# Mutating a minibinder against G-protein-signaling modulator 2

The target is G-protein-signaling modulator 2 from Clupeocephala: MESSCLDLALEGERLCKSGDYRVGVSFFESAIQVGTEDLQILSAIYSQLGNAYFHLQEYNKALEYHRHDLTLTRTIGDDLGEAKASGNLGNTLKLLGRYDEAVVCCQRHLDITRAMYDKVGHLLVVSQNNKDLF

The starting minibinder is: MEKERLSEEKVRKIVTKALNERYGGVEIFDFMELEDEEGDQYYTLVLKKKNGDKEYLVQIYEDVENDELILRMPPEEELKK

Co-folded model of the target and the binder:
Amino acid sequence: MESSCLDLALEGERLCKSGDYRVGVSFFESAIQVGTEDLQILSAIYSQLGNAYFHLQEYNKALEYHRHDLTLTRTIGDDLGEAKASGNLGNTLKLLGRYDEAVVCCQRHLDITRAMYDKVGHLLVVSQNNKDLF
Amino acid sequence: MEKERLSEEKVRKIVTKALNERYGGVEIFDFMELEDEEGDQYYTLVLKKKNGDKEYLVQIYEDVENDELILRMPPEEELKK
Repeated sequence: MESSCLDLALEGERLCKSGDYRVGVSFFESAIQVGTEDLQILSAIYSQLGNAYFHLQEYNKALEYHRHDLTLTRTIGDDLGEAKASGNLGNTLKLLGRYDEAVVCCQRHLDITRAMYDKVGHLLVVSQNNKDLF
Repeated sequence: MEKERLSEEKVRKIVTKALNERYGGVEIFDFMELEDEEGDQYYTLVLKKKNGDKEYLVQIYEDVENDELILRMPPEEELKK
């Protein structure tokens, strides 16, 4: 059985969930090498690579992959993906001490999410004791 | 004399419990504390229903004065499917 891009990416995900980030990264990078025409799968790979490198404390590599994911999600019009990439990018920039850049990314993340939920979302109020007040 | 904000870990625990109790069986990813351009701290997470494919963003602000967390949620109908 020959491994597909998706199969390699799923194994990378499993390894990262178990804490094996270095091995997980190698699987994700192999998935990219195999390639895919499914840009949603590619976006998921970039996102998870960014997160894996973040956990490995290789923040500049994390930044690189989150930036790739941001560009891709914008290109394909994936609003949820763009919001996730913007938030992850902002978090990575914060860890790098690049706070002014981080804030811009975080504001983008908020702006997209607010636009998505502006008239159809709802607010849920939760007490400190985890009671649903409404 | 000012009330203190909850720790990130406590916020994660409270929100996870509340979402699981309300919607039954959710997966929570990418929990992060971020700061907006006004200097206000907020949290964000990705929410997915168990056995569902669709992901949702949730944003959380703390109302320290009232000991409450305010969650900006996707449409209720999306979560009850």

All structures and outcomes here are computed predictions, and none has been tested at the bench.

Trial 1. The first mutation is D to T at position 67, in the binder's fifth strand, where D67 makes a backbone hydrogen bond with the target's Q128. Predicted binding holds steady. T67 keeps that bond, which needs no particular side chain, and rests against Q128, while the binder's L71 loses contact with the target's V126. The starting design remains the parent, the best design so far and the basis for the next trial.

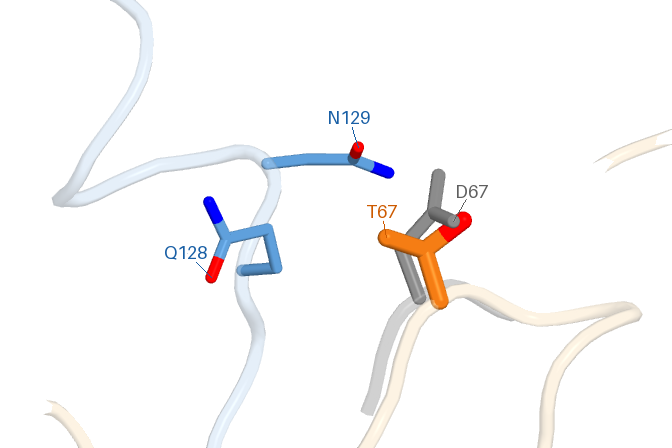
D to T at position 67 beside the target's Q128 and N129, with the old side chain gray, the new one orange and target residues blue. Throughout, dashed lines are the polar contacts of just the one model drawn; some don't hold up in repeat predictions, and the text doesn't count them.

Trial 2. Two mutations come together, V to T at position 46 and E to D at position 55. Both old residues meet the target's K84, V46 by packing and E55 through a salt bridge. With the pair in place, the binder plausibly binds better in the prediction, and it becomes the parent. D55 keeps the salt bridge with a shorter side chain, while T46 only grazes K84. A less flexible acid and a more polar neighbor may suit the lysine, though neither mutation can be credited alone.

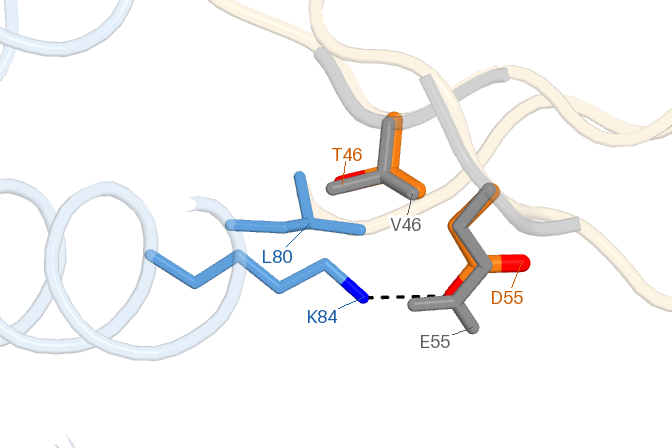
V to T at position 46 and E to D at position 55, with the target's L80 and K84.

Trial 3. K to E at position 13 reverses a charge in the binder's first helix, where K13 has no consistent contact with the target. Modelled binding afterward is tentatively unchanged, and the parent stays. E13 finds no partner either, so this position probably lies too far from the target for its charge to matter.

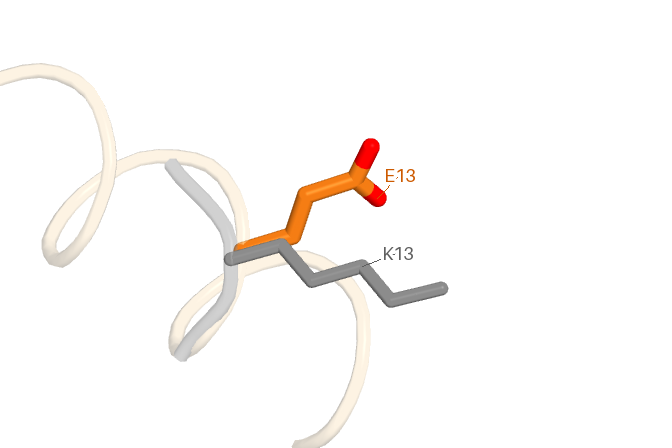
K to E at position 13, with no target residue near enough to draw.

Trial 4. T to S at position 44 removes a methyl group in the binder's third strand. T44 both hydrogen bonds to the target's H109 and presses against it. The computed effect is favorable for binding, making this the new parent. S44 retains the hydrogen bond without the packing, which suggests that the hydroxyl is the useful part and the methyl crowds the histidine.

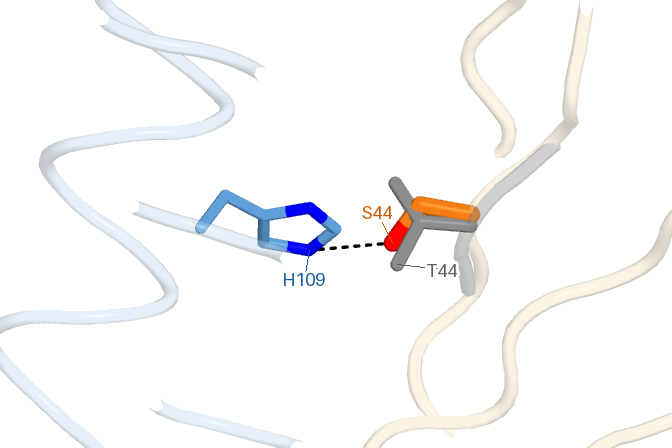
T to S at position 44, next to the target's H109.

Trial 5. L to F at position 69 puts an aromatic ring in the fifth strand, where L69 pairs its backbone with the target's V126. For this mutation, predicted binding is lower, so the parent keeps leucine. F69 preserves the pairing and adds packing against the target's V126 and Q128, and the binder's L57 reaches the target's T113. These added contacts do not explain the decline, although the ring may be awkward to accommodate.

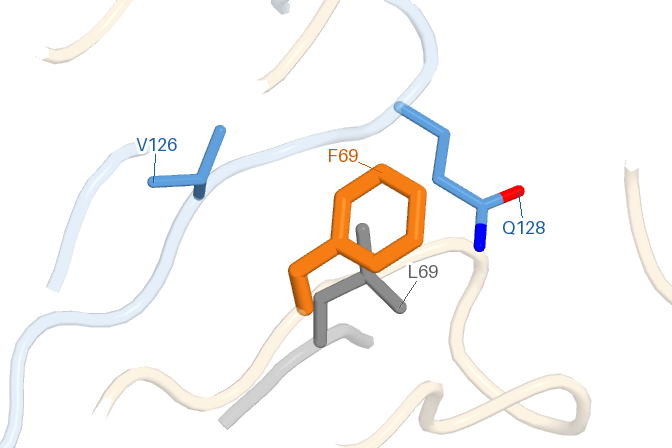
L to F at position 69, with the target's V126 and Q128.

Trial 6. This trial combines Y to H at position 23 with Y to N at position 42. Y23 only brushes the target's H122, while Y42 lies against the target's C106, H109 and L110 and hydrogen bonds to H109 and the C106 backbone. With both in place, the binder is expected to bind worse, and neither is kept. H23 has no regular partner, and N42 retains only the L110 contact. The binder's L34 picks up the target's H109 and L110 but loses N91. Losing the reach and hydrogen bonds of Y42 is the likelier cause, but the trial does not isolate it.

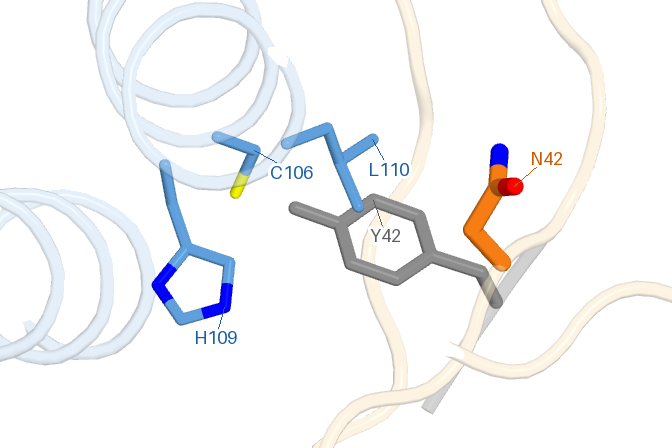
Y to N at position 42, with the target's C106, H109 and L110.

Trial 7. E to R at position 62 swaps acid for base in the fourth strand, where E62 makes only glancing contact with the target's Q128. Computed binding after the swap is tentatively reduced, and the parent stands. R62 hydrogen bonds to Q128 and lies along it, so the contacts offer no clear reason for the loss.

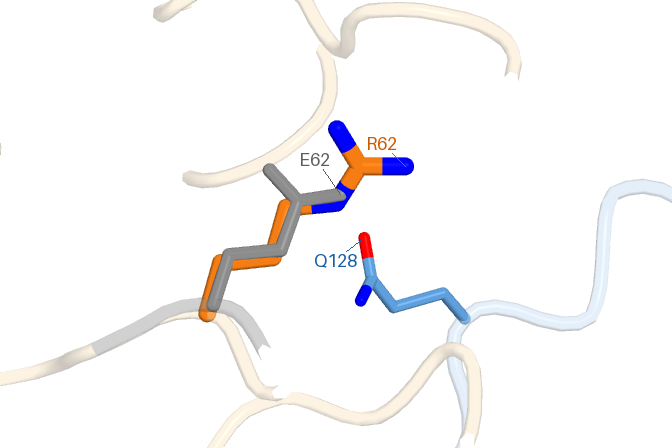
E to R at position 62, near the target's Q128.

Trial 8. Next come Y to I at position 42 and M to S at position 73. Y42 engages C106, H109 and L110 on a target helix, while M73 shares a backbone hydrogen bond with the target's H122 and nestles against H122 and L124. The predicted effect is strongly unfavorable for binding, and both are dropped. I42 touches only L110, and S73 keeps only its backbone bond. Stripping side-chain contacts from two patches at once probably accounts for the size of the loss, though each mutation's share is unknown.

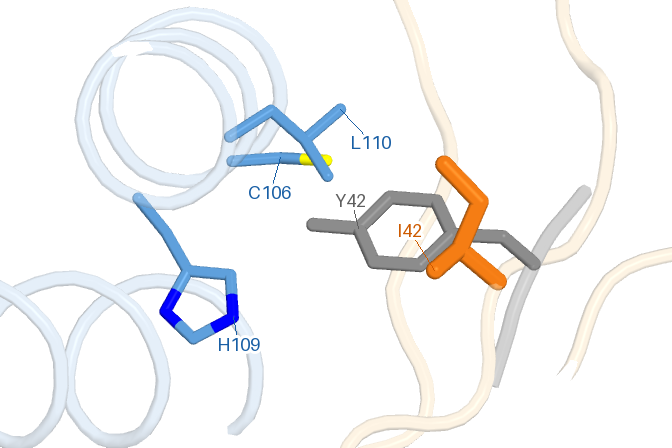
Y to I at position 42, with the target's C106, H109 and L110.

Trial 9. E to D at position 62 and R to K at position 72 both preserve charge. E62 skims the target's Q128, and R72 rests on the target's L123, close to its positively charged R114. For this pair, modelled binding is lower, and the parent is retained. D62 gains a hydrogen bond to Q128, while K72 keeps both the L123 contact and the likely repulsion from R114. As in trial 7, a new bond to Q128 accompanies a decline that the contacts leave unexplained.

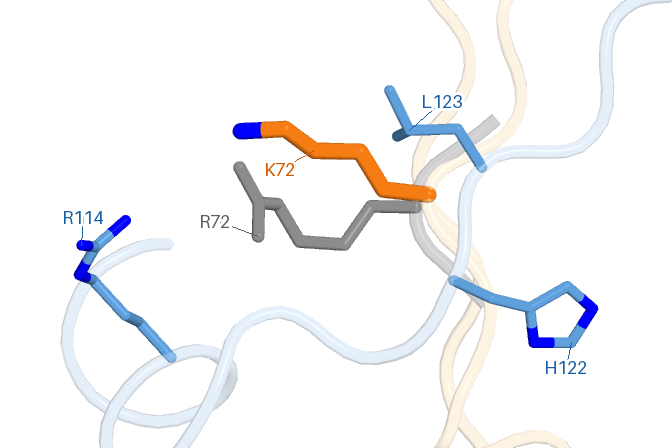
R to K at position 72, with the target's R114, H122 and L123.

Trial 10. L to M at position 71 alters a fifth-strand residue that pairs its backbone with the target's L124 and packs against L124 and V126. With methionine in place, the binder is predicted to bind about the same, so leucine stays. M71 loses V126 but keeps both interactions with L124, suggesting that another nonpolar side chain of similar size can do the job.

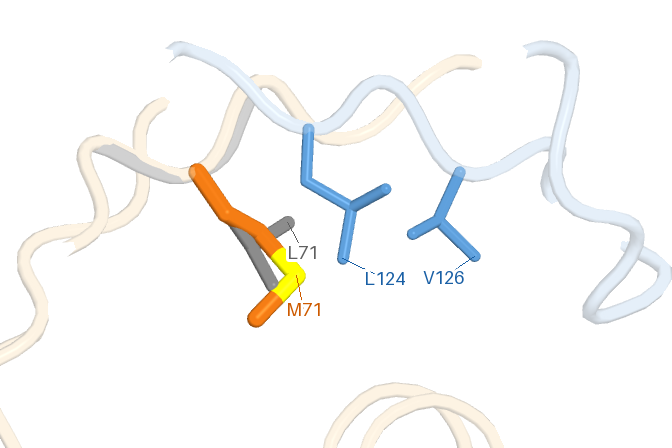
L to M at position 71, with the target's L124 and V126.

Trial 11. S to G at position 44 removes the side chain that hydrogen bonds to the target's H109. Predicted binding afterward appears sharply reduced, and the parent keeps serine. G44 hardly reaches H109. Read alongside trial 4, this points to a need for a hydroxyl with little bulk around it. Glycine's flexibility may also loosen the strand.

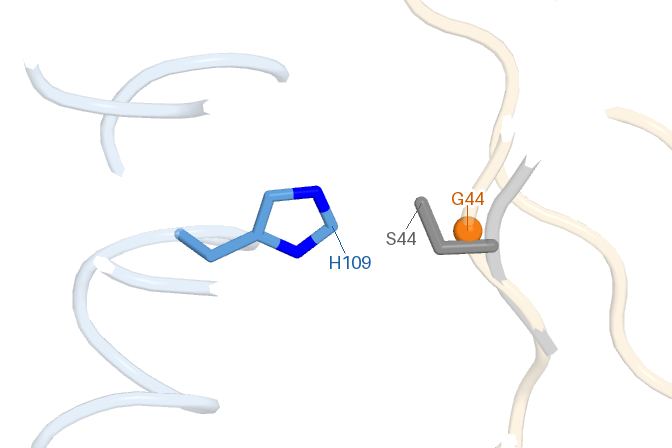
S to G at position 44, next to the target's H109.

Trial 12. L to E at position 71 places an acid where leucine contacts the target's L124 and V126 and bonds to the L124 backbone. The computed effect on binding is highly unfavorable, and the mutation is discarded. E71 still touches L124, but the backbone bond and the V126 contact are gone. So is the backbone bond between the binder's M73 and the target's H122. Burying a charge among nonpolar side chains is costly, and here it seems to pry the paired strands apart.

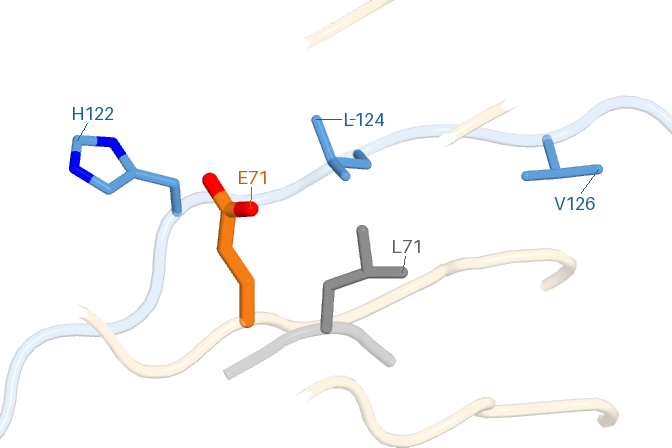
L to E at position 71, with the target's H122, L124 and V126.

Trial 13. S to T at position 44 and T to V at position 46 restore two starting residues. In the parent, S44 hydrogen bonds to the target's H109, and T46 sits at the edge of contact with the target's K84. For this pair, predicted binding is much lower, so the parent is unchanged. T44 keeps its bond and presses on H109 again, and V46 regains K84, while the binder's E37 trades its V103 contact and Q107 hydrogen bond on the target for a salt bridge to R114. The result fits the idea that this strand is easily crowded, without separating the two positions.

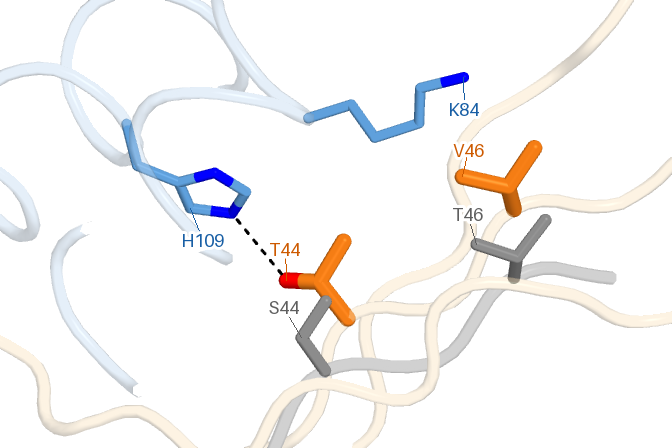
S to T at position 44 and T to V at position 46, with the target's K84 and H109.

Trial 14. D to R at position 55 reverses the charge of the loop residue that forms a salt bridge with the target's K84. With arginine there, the binder is expected to bind far worse, and D55 stays. R55 merely brushes the target's L80. The binder's D30 takes up a salt bridge with K84, but its second strand loses contacts with the target's N91 and K94. The lysine probably favors an acid at position 55, and the substitute bridge does not appear to compensate.

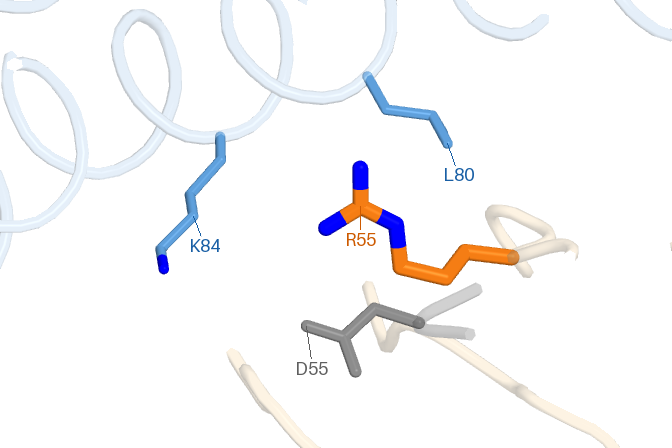
D to R at position 55, with the target's L80 and K84.

Trial 15. I to V at position 70 and R to A at position 72 shorten two fifth-strand side chains. I70 covers the target's L123 and V125, and R72 leans on L123 near the target's R114. Modelled binding after both mutations looks greatly reduced, and neither is carried forward. V70 reaches only L123, and A72 scarcely meets the target. The lost packing may outweigh any relief from removing the positive charge, though either mutation could be responsible.

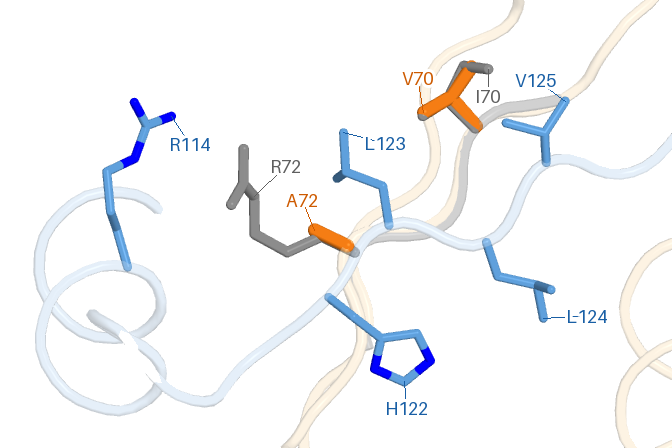
I to V at position 70 and R to A at position 72, with the target's R114 and H122 through V125.

Trial 16. R to N at position 72 puts a neutral amide in place of the arginine that contacts the target's L123 and sits near its R114. The predicted effect is favorable for binding, and this design becomes the parent. N72 still packs against L123, and the binder's Q59 gains a hydrogen bond to the backbone of the target's H109. Asparagine plausibly removes the repulsion that lysine retains while preserving the contact that alanine gives up.

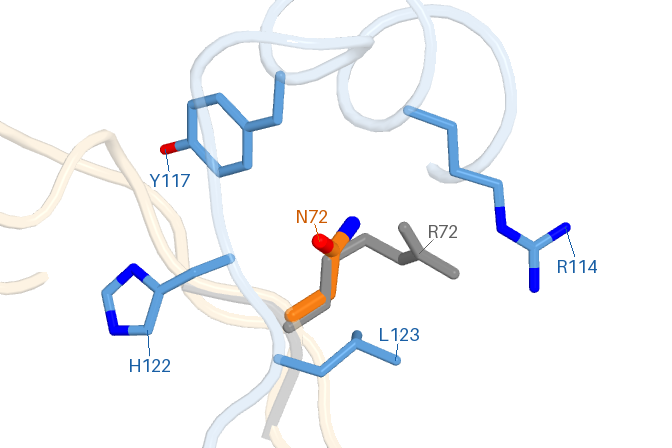
R to N at position 72, with the target's R114, Y117, H122 and L123.

The best design overall comes from trial 16 and carries T to S at position 44, V to T at position 46, E to D at position 55 and R to N at position 72. It is predicted to bind far better than the starting design, and its interface is modelled with confidence.

Its sequence is: MEKERLSEEKVRKIVTKALNERYGGVEIFDFMELEDEEGDQYYSLTLKKKNGDKDYLVQIYEDVENDELILNMPPEEELKK

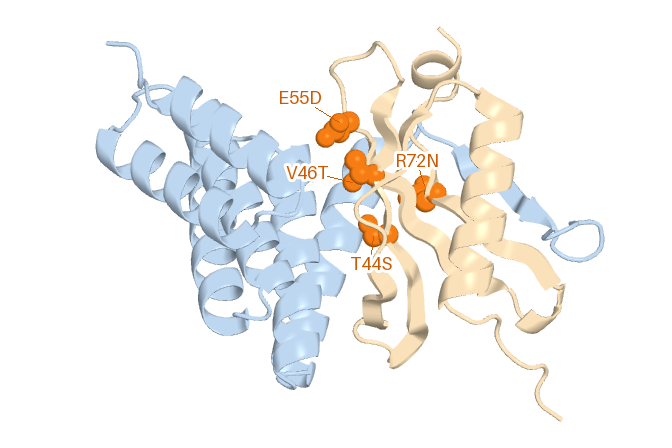
The whole final complex, with the target pale blue, the binder pale orange and side chains that differ from the start as orange spheres.

The predictions favor a binder whose fifth strand pairs, through the backbone at positions 67, 69, 71 and 73, with the target's stretch from H122 to Q128. Position 67 accepts aspartate or threonine, position 69 prefers leucine to phenylalanine, and position 71 wants a nonpolar residue such as leucine or methionine. Position 72 does best with a neutral side chain that still reaches the target's L123. The binder's I70 and M73 look worth keeping, though each is changed only as part of a pair.

Against the target's helices, the predictions favor tyrosine at binder position 42, again judging from paired mutations, and the small hydroxyl side chain of serine at 44, both bonded to the target's H109. Near the target's K84, they favor aspartate at 55 together with threonine at 46. They argue against glycine at 44, glutamate at 71 and positive charge at 55, 62 or 72, and against assuming that an added contact will improve a design.